User: Which surface of ribosomal protein bL9 does this nanobody cover?
Target: MEVILLEEVKINEVKKLGILGDKVNVKTGYARNFLIPQGKAVQATKKNIENFDTLRARMEAELAKNQAKARDRVDEFEKLGNVTLEAKVGANDKLFGSIGSNDIAQAITTAGVPVSKKEVRLKDKLAIRSLGVHEIHIQVAQDVSARLTVTVVAQE
Starting nanobody: QVQLVESGGGLVQPGGSLRLSCAASGSTFSITAMGWYRQAPGKQRELVAHITRKGSSLYADSVKGRFTISRDNAKNTVYLQMNSLKPEDTAVYYCNEAPAYRVDTGEFVAPGYNSWGQGTQVTVSS

Computed backbone of the complex, before any changes:
């Protein structure tokens, strides 16, 4: 019996039957008593193949759309290049407080590139406490980040 | 709108010097904070030096002691004096007038525009 997988199906720890969307041949009993009743596969009828191909094309188009949006956002951050923050300075050029992800996200957004604090990645996850140039990253997508500099200067 | 024009780039031998200029022009120029940035082939743009409205300066660690940023408010010009040049300093150099975000108020304290010049090439050949 030929079936379309609706999820990853493993045979054992090393081998797998396939992944989502794979069309595979299996013993009829395995399909009818395990895969299909548990919602792990559907029979590869002409109608089911057409319906799944349509769904897969839609999912792939949505993924491509999201990847294009991620690339566009990286370009915006790279074009921005730097944001400059003024902060009050105490002794030894140390800030009275610190500059965290929220402050940086606000500065970037006000500069014209919308970003949330959850997307801002600080070096070693530490807040900025000194004047000068600091490198940060914006996590745009799981495997896509943009590099940006934050320049901290004394409030005059 | 403010227009920024860089000049003074060129080819120089290691150990040599160049002076870059960034002239601001336009009907409504306001000198605030200015920065010099550079971008080498295949690398992201990085800050080299920054000068505040009142003349305080900051430098990237890679250029401290070799580069000096200064400003001439009468000429609406910012300078970058580059001494003891190294092959690693080879890049296109850009000046930038960026709005400053004040952390305690959440407001900009500089022009509302992020203005970049067209860039000037600096090449240090070994």
């Amino acid at each position: 019996m030929e079936v379309i997988l609706l999820e990853e199906v493993k045979i054992n720890e090393v081998k797998k039957l396939g992944i989502l969307g794979d069309k595979v041949n299996v013993k009829t009993g395995y399909a009818r008593n395990f895969l299909i009743p548990q919602g792990k596969a559907v029979q590869a009828t002409k109608k089911n193949i057409e319906n799944f191909d349509t769904l897969r094309a839609r999912m792939e188009a949505e993924l491509a759309k999201n990847q294009a949006k991620a690339r566009d956002r990286v370009d915006e951050f790279e074009k921005l290049g730097n944001v400059t923050l003024e902060a009050k300075v105490g002794a030894n050029d140390k800030l009275f407080g610190s500059i965290g992800s929220n402050d940086i996200a606000q500065a970037i957004t006000t500069a014209g590139v919308p970003v949330s604090k959850k997307e801002v990645r600080l070096k070693d996850k530490l807040a900025i406490r000194s004047l000068g140039v600091h490198e940060i990253h914006i996590q745009v997508a799981q495997d896509v980040s943009a590099r940006l500099t934050v320049t901290v200067v004394a409030q005059e | 709108q403010v227009q920024l024009v860089e000049s003074g780039g060129g080819l120089v031998q290691p150990g040599g010097s160049l002076r870059l200029s960034c002239a601001a022009s336009g009907s409504t120029f306001s000198i605030t904070a200015m920065g010099w940035y550079r971008q080498a082939p295949g690398k992201q743009r990085e800050l080299v030096a920054h000068i505040t409205r009142k003349g305080s300066s900051l430098y990237a660690d890679s250029v401290k002691g070799r580069f000096t940023i200064s400003r001439d408010n009468a000429k609406n010009t910012v300078y970058l004096q580059m001494n003891s040049l190294k092959p690693e300093d080879t890049a296109v150099y850009y000046c930038n007038e960026a709005p400053a975000y004040r952390v305690d108020t959440g407001e900009f304290v500089a022009p509302g525009y992020n203005s970049w010049g067209q860039g000037t090439q600096v090449t240090v050949s070994s």

Expert: It covers the target's strand around T84 and E86, the helix beside it, and a sheet face around T151. Every structure and outcome here is a computed prediction, with no assay behind it. Numbering is sequential along each chain, without an antibody scheme. Each variant is compared with the parent, the best design so far.

User: Does R53Y+L58G+D104G increase binding, decrease it or leave it unchanged?

Expert: Predicted binding decreases, so the parent stays. The swaps remove salt bridges from CDR2's R53 to target E156 and from CDR3's D104 to target K88, plus a marginal contact at binder L58. The variant has no reliable pose, and no single swap can be blamed.

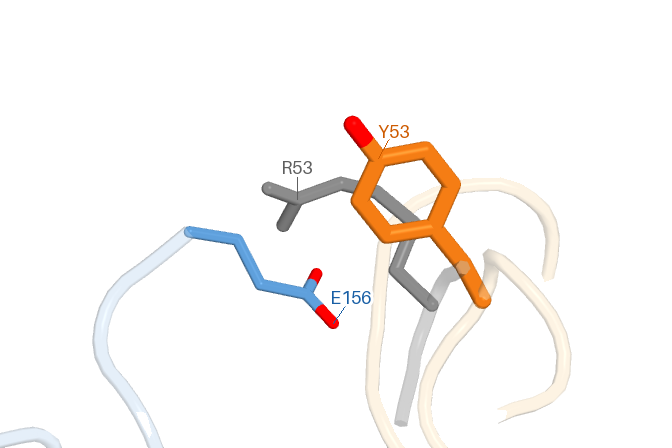
R53Y overlaid on the parent's pose near target E156, with the old side chain gray, the new one orange and target residues blue. Here and below, any dashes link polar atoms that lie close in one sampled model; some don't hold up in repeat predictions, and the text doesn't count them.

User: Is A110G a gain-of-binding variant?

Expert: Yes, it gains predicted binding and becomes the parent. Neither residue at this CDR3 position touches the target steadily, and binder R53 loses its salt bridge, so the contacts don't explain the gain.

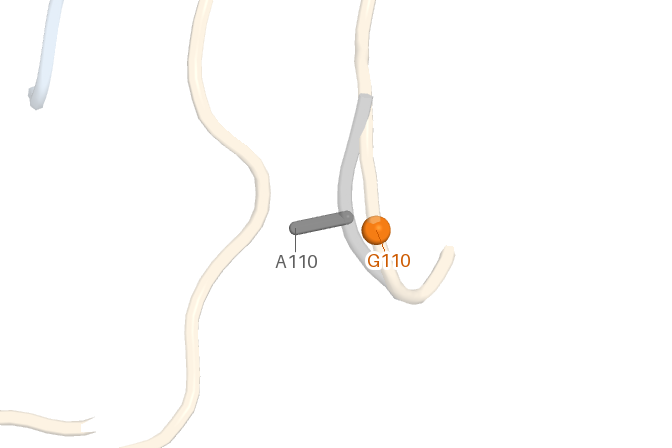
A110G, with no target residue close enough to draw.

User: Does L58T+A100S make a better or worse binder?

Expert: Neither; it is predicted to stay comparable and is not kept. Binder T58 settles against target G132, which leucine only grazes, and S100 adds a hydrogen bond to target E86, with no net benefit.

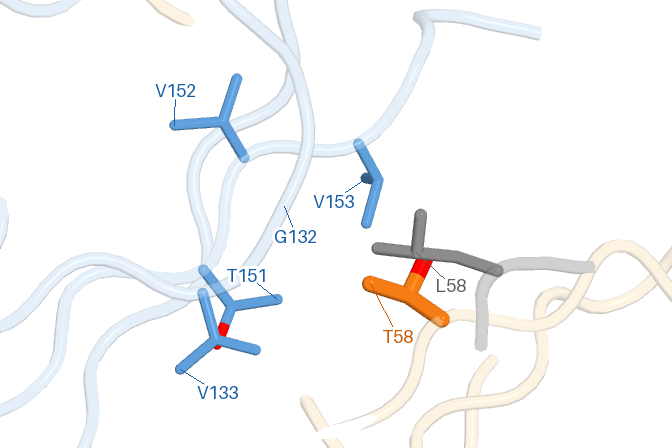
L58T with target G132, V133, T151 and V153.

User: Suppose A100T+D104S+F108H+V109N were introduced. What would happen?

Expert: Probably little change, so the parent stands. Binder T100 adds a hydrogen bond to target E86, while S104 gives up the salt bridge to target K88. Binder H108 keeps target T110 but loses A111, and position 109 stays marginal. Gains and losses may cancel.

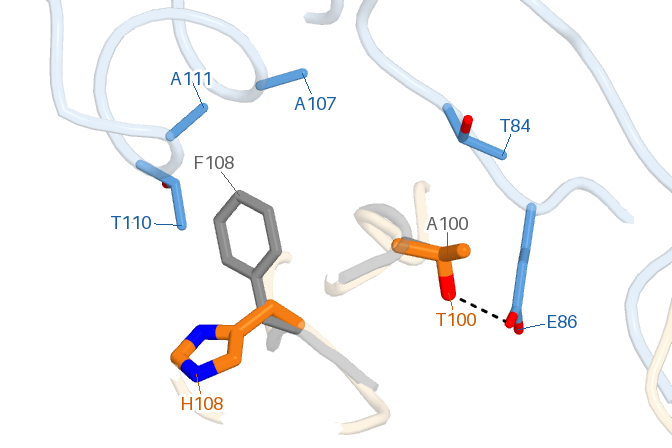
A100T and F108H with target T84, E86, T110 and A111.

User: By your best estimate, does G106L+F108L strengthen, weaken or preserve binding?

Expert: It strengthens predicted binding, and both swaps carry forward. Binder L106 reaches Q106 and A107 on the target helix, where glycine has no side chain to offer. Binder L108 loses phenylalanine's contacts with target T110 and A111. The new nonpolar packing may help, but the pose also shifts.

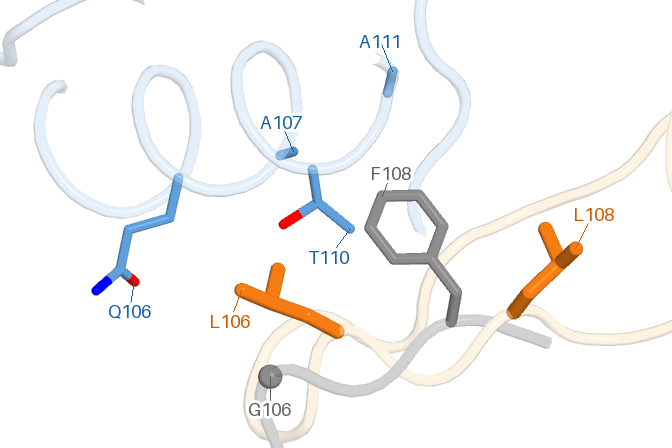
G106L and F108L with target Q106, A107, T110 and A111.

User: What happens to binding in L58N+A100V+Y101V+V103Y?

Expert: It likely goes up, giving a new parent. Binder V100 adds packing against target E86. Binder V101 keeps the backbone hydrogen bonds to target T84 and E86 and lies against L85, A107 and T110. Binder Y103 adds hydrogen bonds to target S98 and D103, while N58 trades target V153 for T151. Valine favors extended backbones, which may suit this strand pairing, though no swap is isolated.

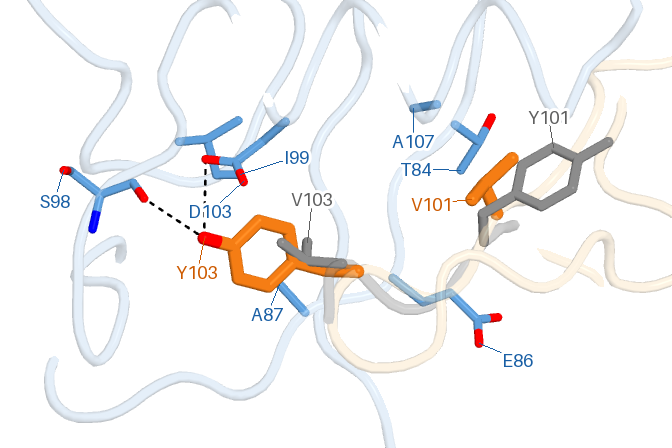
Y101V and V103Y with target T84, E86, S98, D103 and A107.

User: How would you classify the effect of R102L+Y103V+G110A?

Expert: Predicted binding increases, and this becomes the parent. Binder L102 replaces a salt bridge to target E86 with packing on E86 and Q155. Binder V103 drops tyrosine's side-chain hydrogen bonds but still touches target A87 and I99, and binder A110 makes no steady contact. Those polar links appear dispensable, perhaps because water competes for them.

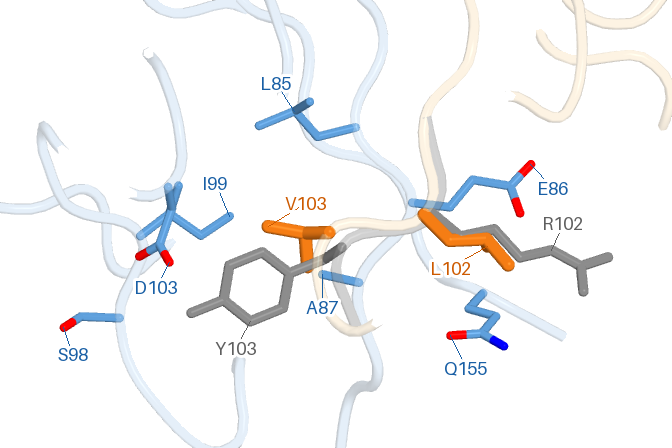
Y103V and R102L with target E86, A87, I99, D103 and Q155.

User: Should L102W count as a gain of binding?

Expert: No, it loses predicted binding heavily and is dropped. Binder L102 rests on target E86 and Q155, whereas tryptophan yields no dependable pose. Flexible arginine is tolerated here earlier, so the broad, rigid ring may be the problem.

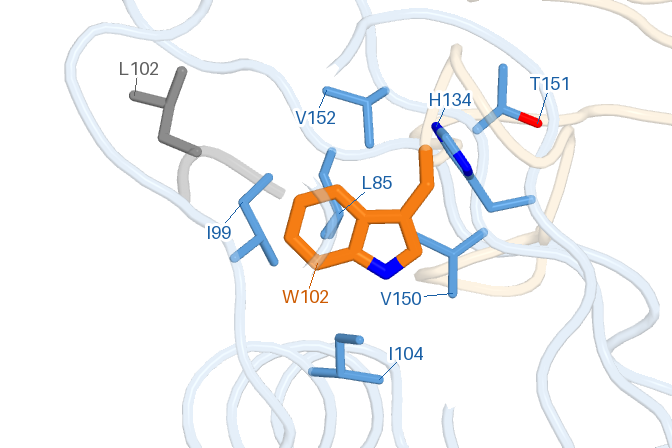
L102W overlaid on the parent's pose, with target L85, I99 and V152.

User: Is the binder better or worse with P99S?

Expert: Much worse, by prediction, so proline stays. Binder P99 nestles against target L80 and A111, and its backbone bonds to T84. Serine gives no trustworthy pose, plausibly because it loses both nonpolar packing and the ring's restraint on CDR3.

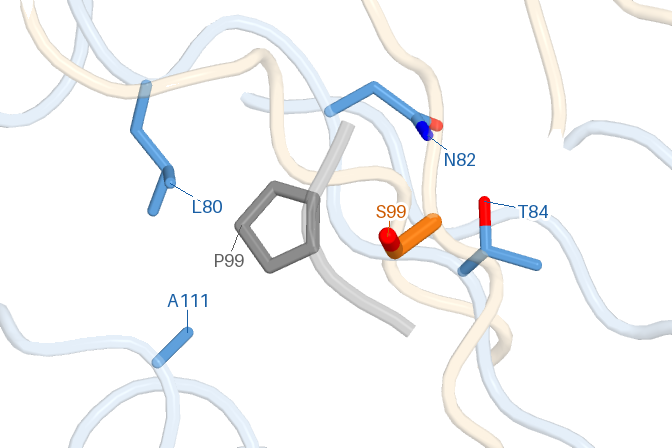
P99S overlaid on the parent's pose, with target L80, T84 and A111.

User: What would V103M do to binding?

Expert: Probably very little, and valine is retained. Methionine keeps the backbone bond to target E86 and trades A87 and I99 for L85, E86, D103 and A107. This position seems to accept several hydrophobic shapes.

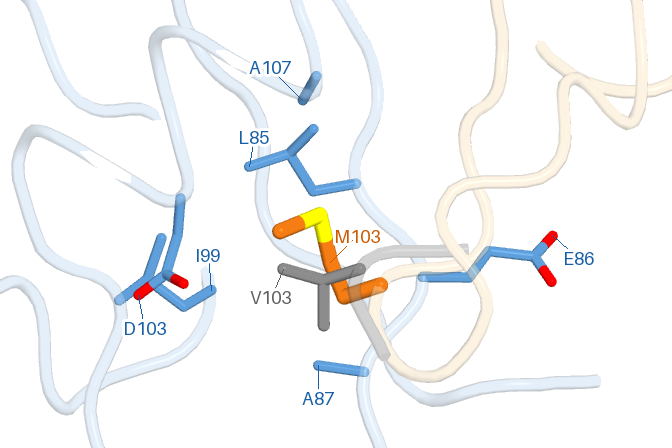
V103M with target L85, E86, A87, I99, D103 and A107.

User: What is your estimate for P99E+V101I+D104K?

Expert: Binding weakens sharply by this estimate, and the parent stays. No pose is reliable. Glutamate puts charge where proline meets target L80, isoleucine enlarges a strand-pairing residue, and lysine brings like charge near target K88. Losing proline could be enough, given P99S.

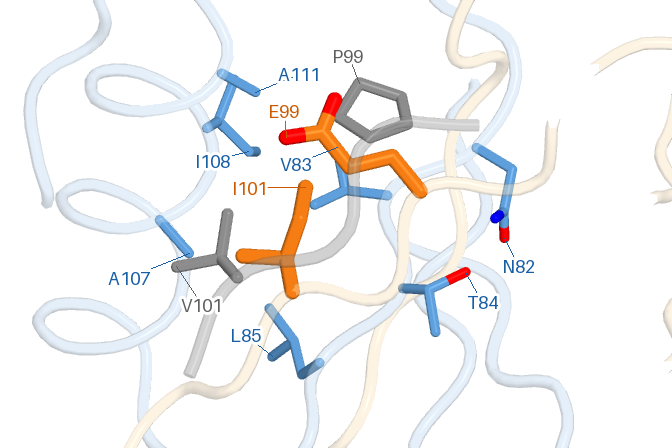
V101I and P99E overlaid on the parent's pose, with target T84, L85, A107 and A111.

User: What happens in the L108M variant?

Expert: Binding likely falls steeply, so leucine stays. In this parent, binder L108 touches target T110, while methionine gives no convincing pose. Earlier designs tolerate phenylalanine and histidine here, and the contacts don't explain so large a drop.

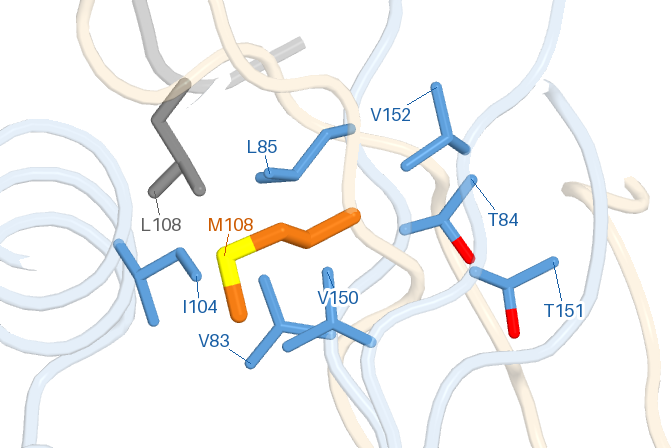
L108M overlaid on the parent's pose, with target V83, L85 and V150.

User: Is binding increased, decreased or unchanged with A98S+P99F+V103F+L108Q?

Expert: Greatly decreased in the prediction, and nothing carries forward. Binder A98 only brushes the target, but the other swaps replace residues touching target L80, I99 and T110. With no settled pose, the lost proline is one suspect among several.

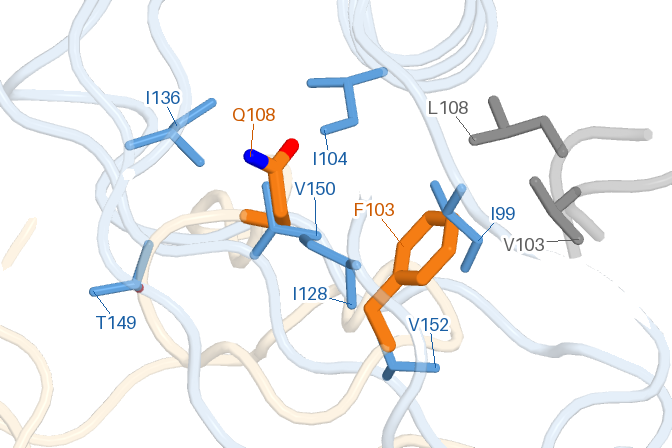
V103F and L108Q overlaid on the parent's pose, with target I99, I104 and V150.

User: Does N58R+L102W+V103T+L108I gain binding?

Expert: No, it is predicted to lose a great deal and is set aside. The replaced residues touch target G132, E86, I99 and T110, and no credible pose remains. L102W is damaging alone, so the other swaps cannot be judged.

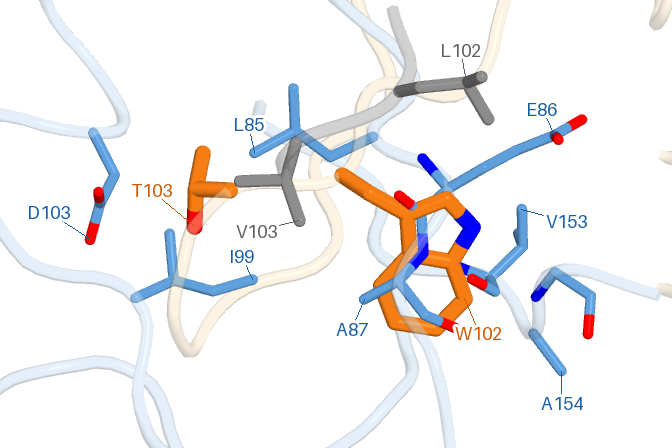
V103T and L102W overlaid on the parent's pose, with target E86, I99 and Q155.

User: Better or worse with P99I+L102V+D104E+L106F?

Expert: Far worse, as modelled, so the parent holds. Packing residues facing target L80, E86 and Q106 all change shape, while binder D104 hardly reaches target K88 to begin with. The pose is uncertain, suggesting that hydrophobicity alone is not enough.

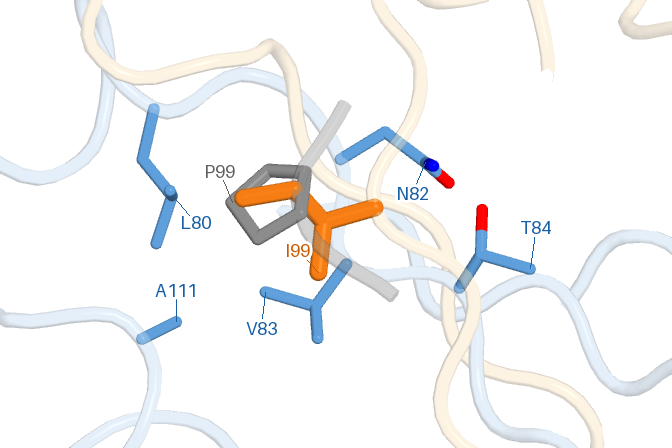
P99I overlaid on the parent's pose, with target L80, T84 and A111.

User: Suppose the binder carried L102T+L106T+L108D. What then?

Expert: Binding would probably weaken severely, so the leucines stay. They cover target E86, Q155, Q106 and T110. Shorter, polar replacements give no reliable pose, perhaps because they shed that nonpolar packing together.

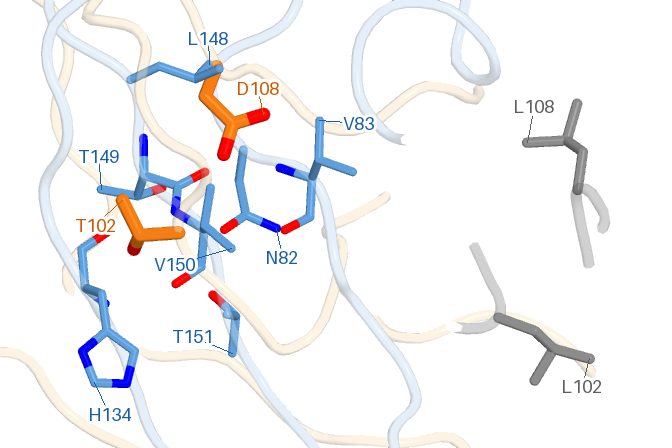
L102T and L108D overlaid on the parent's pose, with target V83, H134 and T151.

User: Would you expect H50N+N58L+V100Q+V101Q to strengthen, weaken or preserve binding?

Expert: I expect it to weaken greatly, leaving the parent in place. Binder H50 hydrogen-bonds to target T84, N58 touches target G132, and both valines line the target strand. The variant has no dependable pose; flexible, polar glutamines may suit the pairing poorly, but the causes cannot be separated.

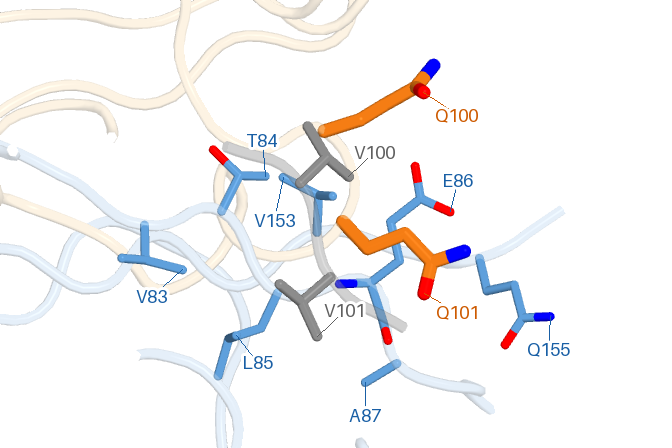
V101Q and V100Q overlaid on the parent's pose, with target T84, L85 and E86.

User: Which design is best overall?

Expert: The one carrying L58N+A100V+Y101V+R102L+G106L+F108L, with binder V103 and A110 back as they start. Its predicted binding is far better than the starting design's, and its modelled interface is confident.
Final nanobody: QVQLVESGGGLVQPGGSLRLSCAASGSTFSITAMGWYRQAPGKQRELVAHITRKGSSNYADSVKGRFTISRDNAKNTVYLQMNSLKPEDTAVYYCNEAPVVLVDTLELVAPGYNSWGQGTQVTVSS

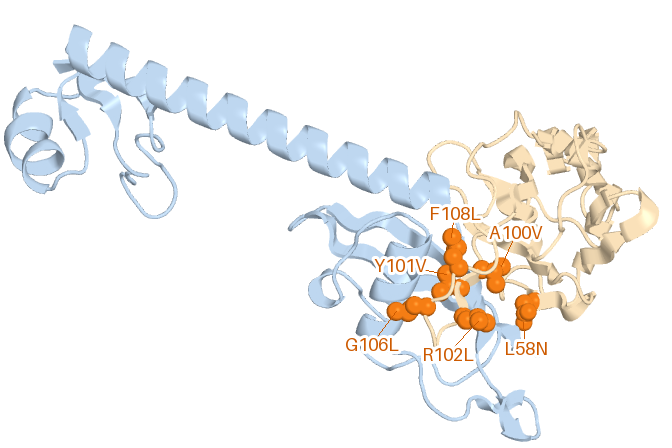
The final complex, with the target pale blue, the binder pale orange and side chains that differ from the start as orange spheres.

User: What does this target want from a binder?

Expert: The predictions favor a CDR3 whose backbone pairs with target T84 and E86 through binder positions 99, 101 and 103. They favor proline at 99, valines at 100 and 101, a hydrophobic residue such as valine or methionine at 103, and leucines at 102, 106 and 108, the last two against the target helix.

Polar support comes from binder H50 to target T84, Q44 to target E78, and salt bridges from binder E46 and K54 to target R147 and E156. Extra hydrogen bonds from binder position 100 bring no evident benefit. The predictions argue against replacing P99, placing tryptophan at 102 or methionine at 108, and making the three leucines polar together.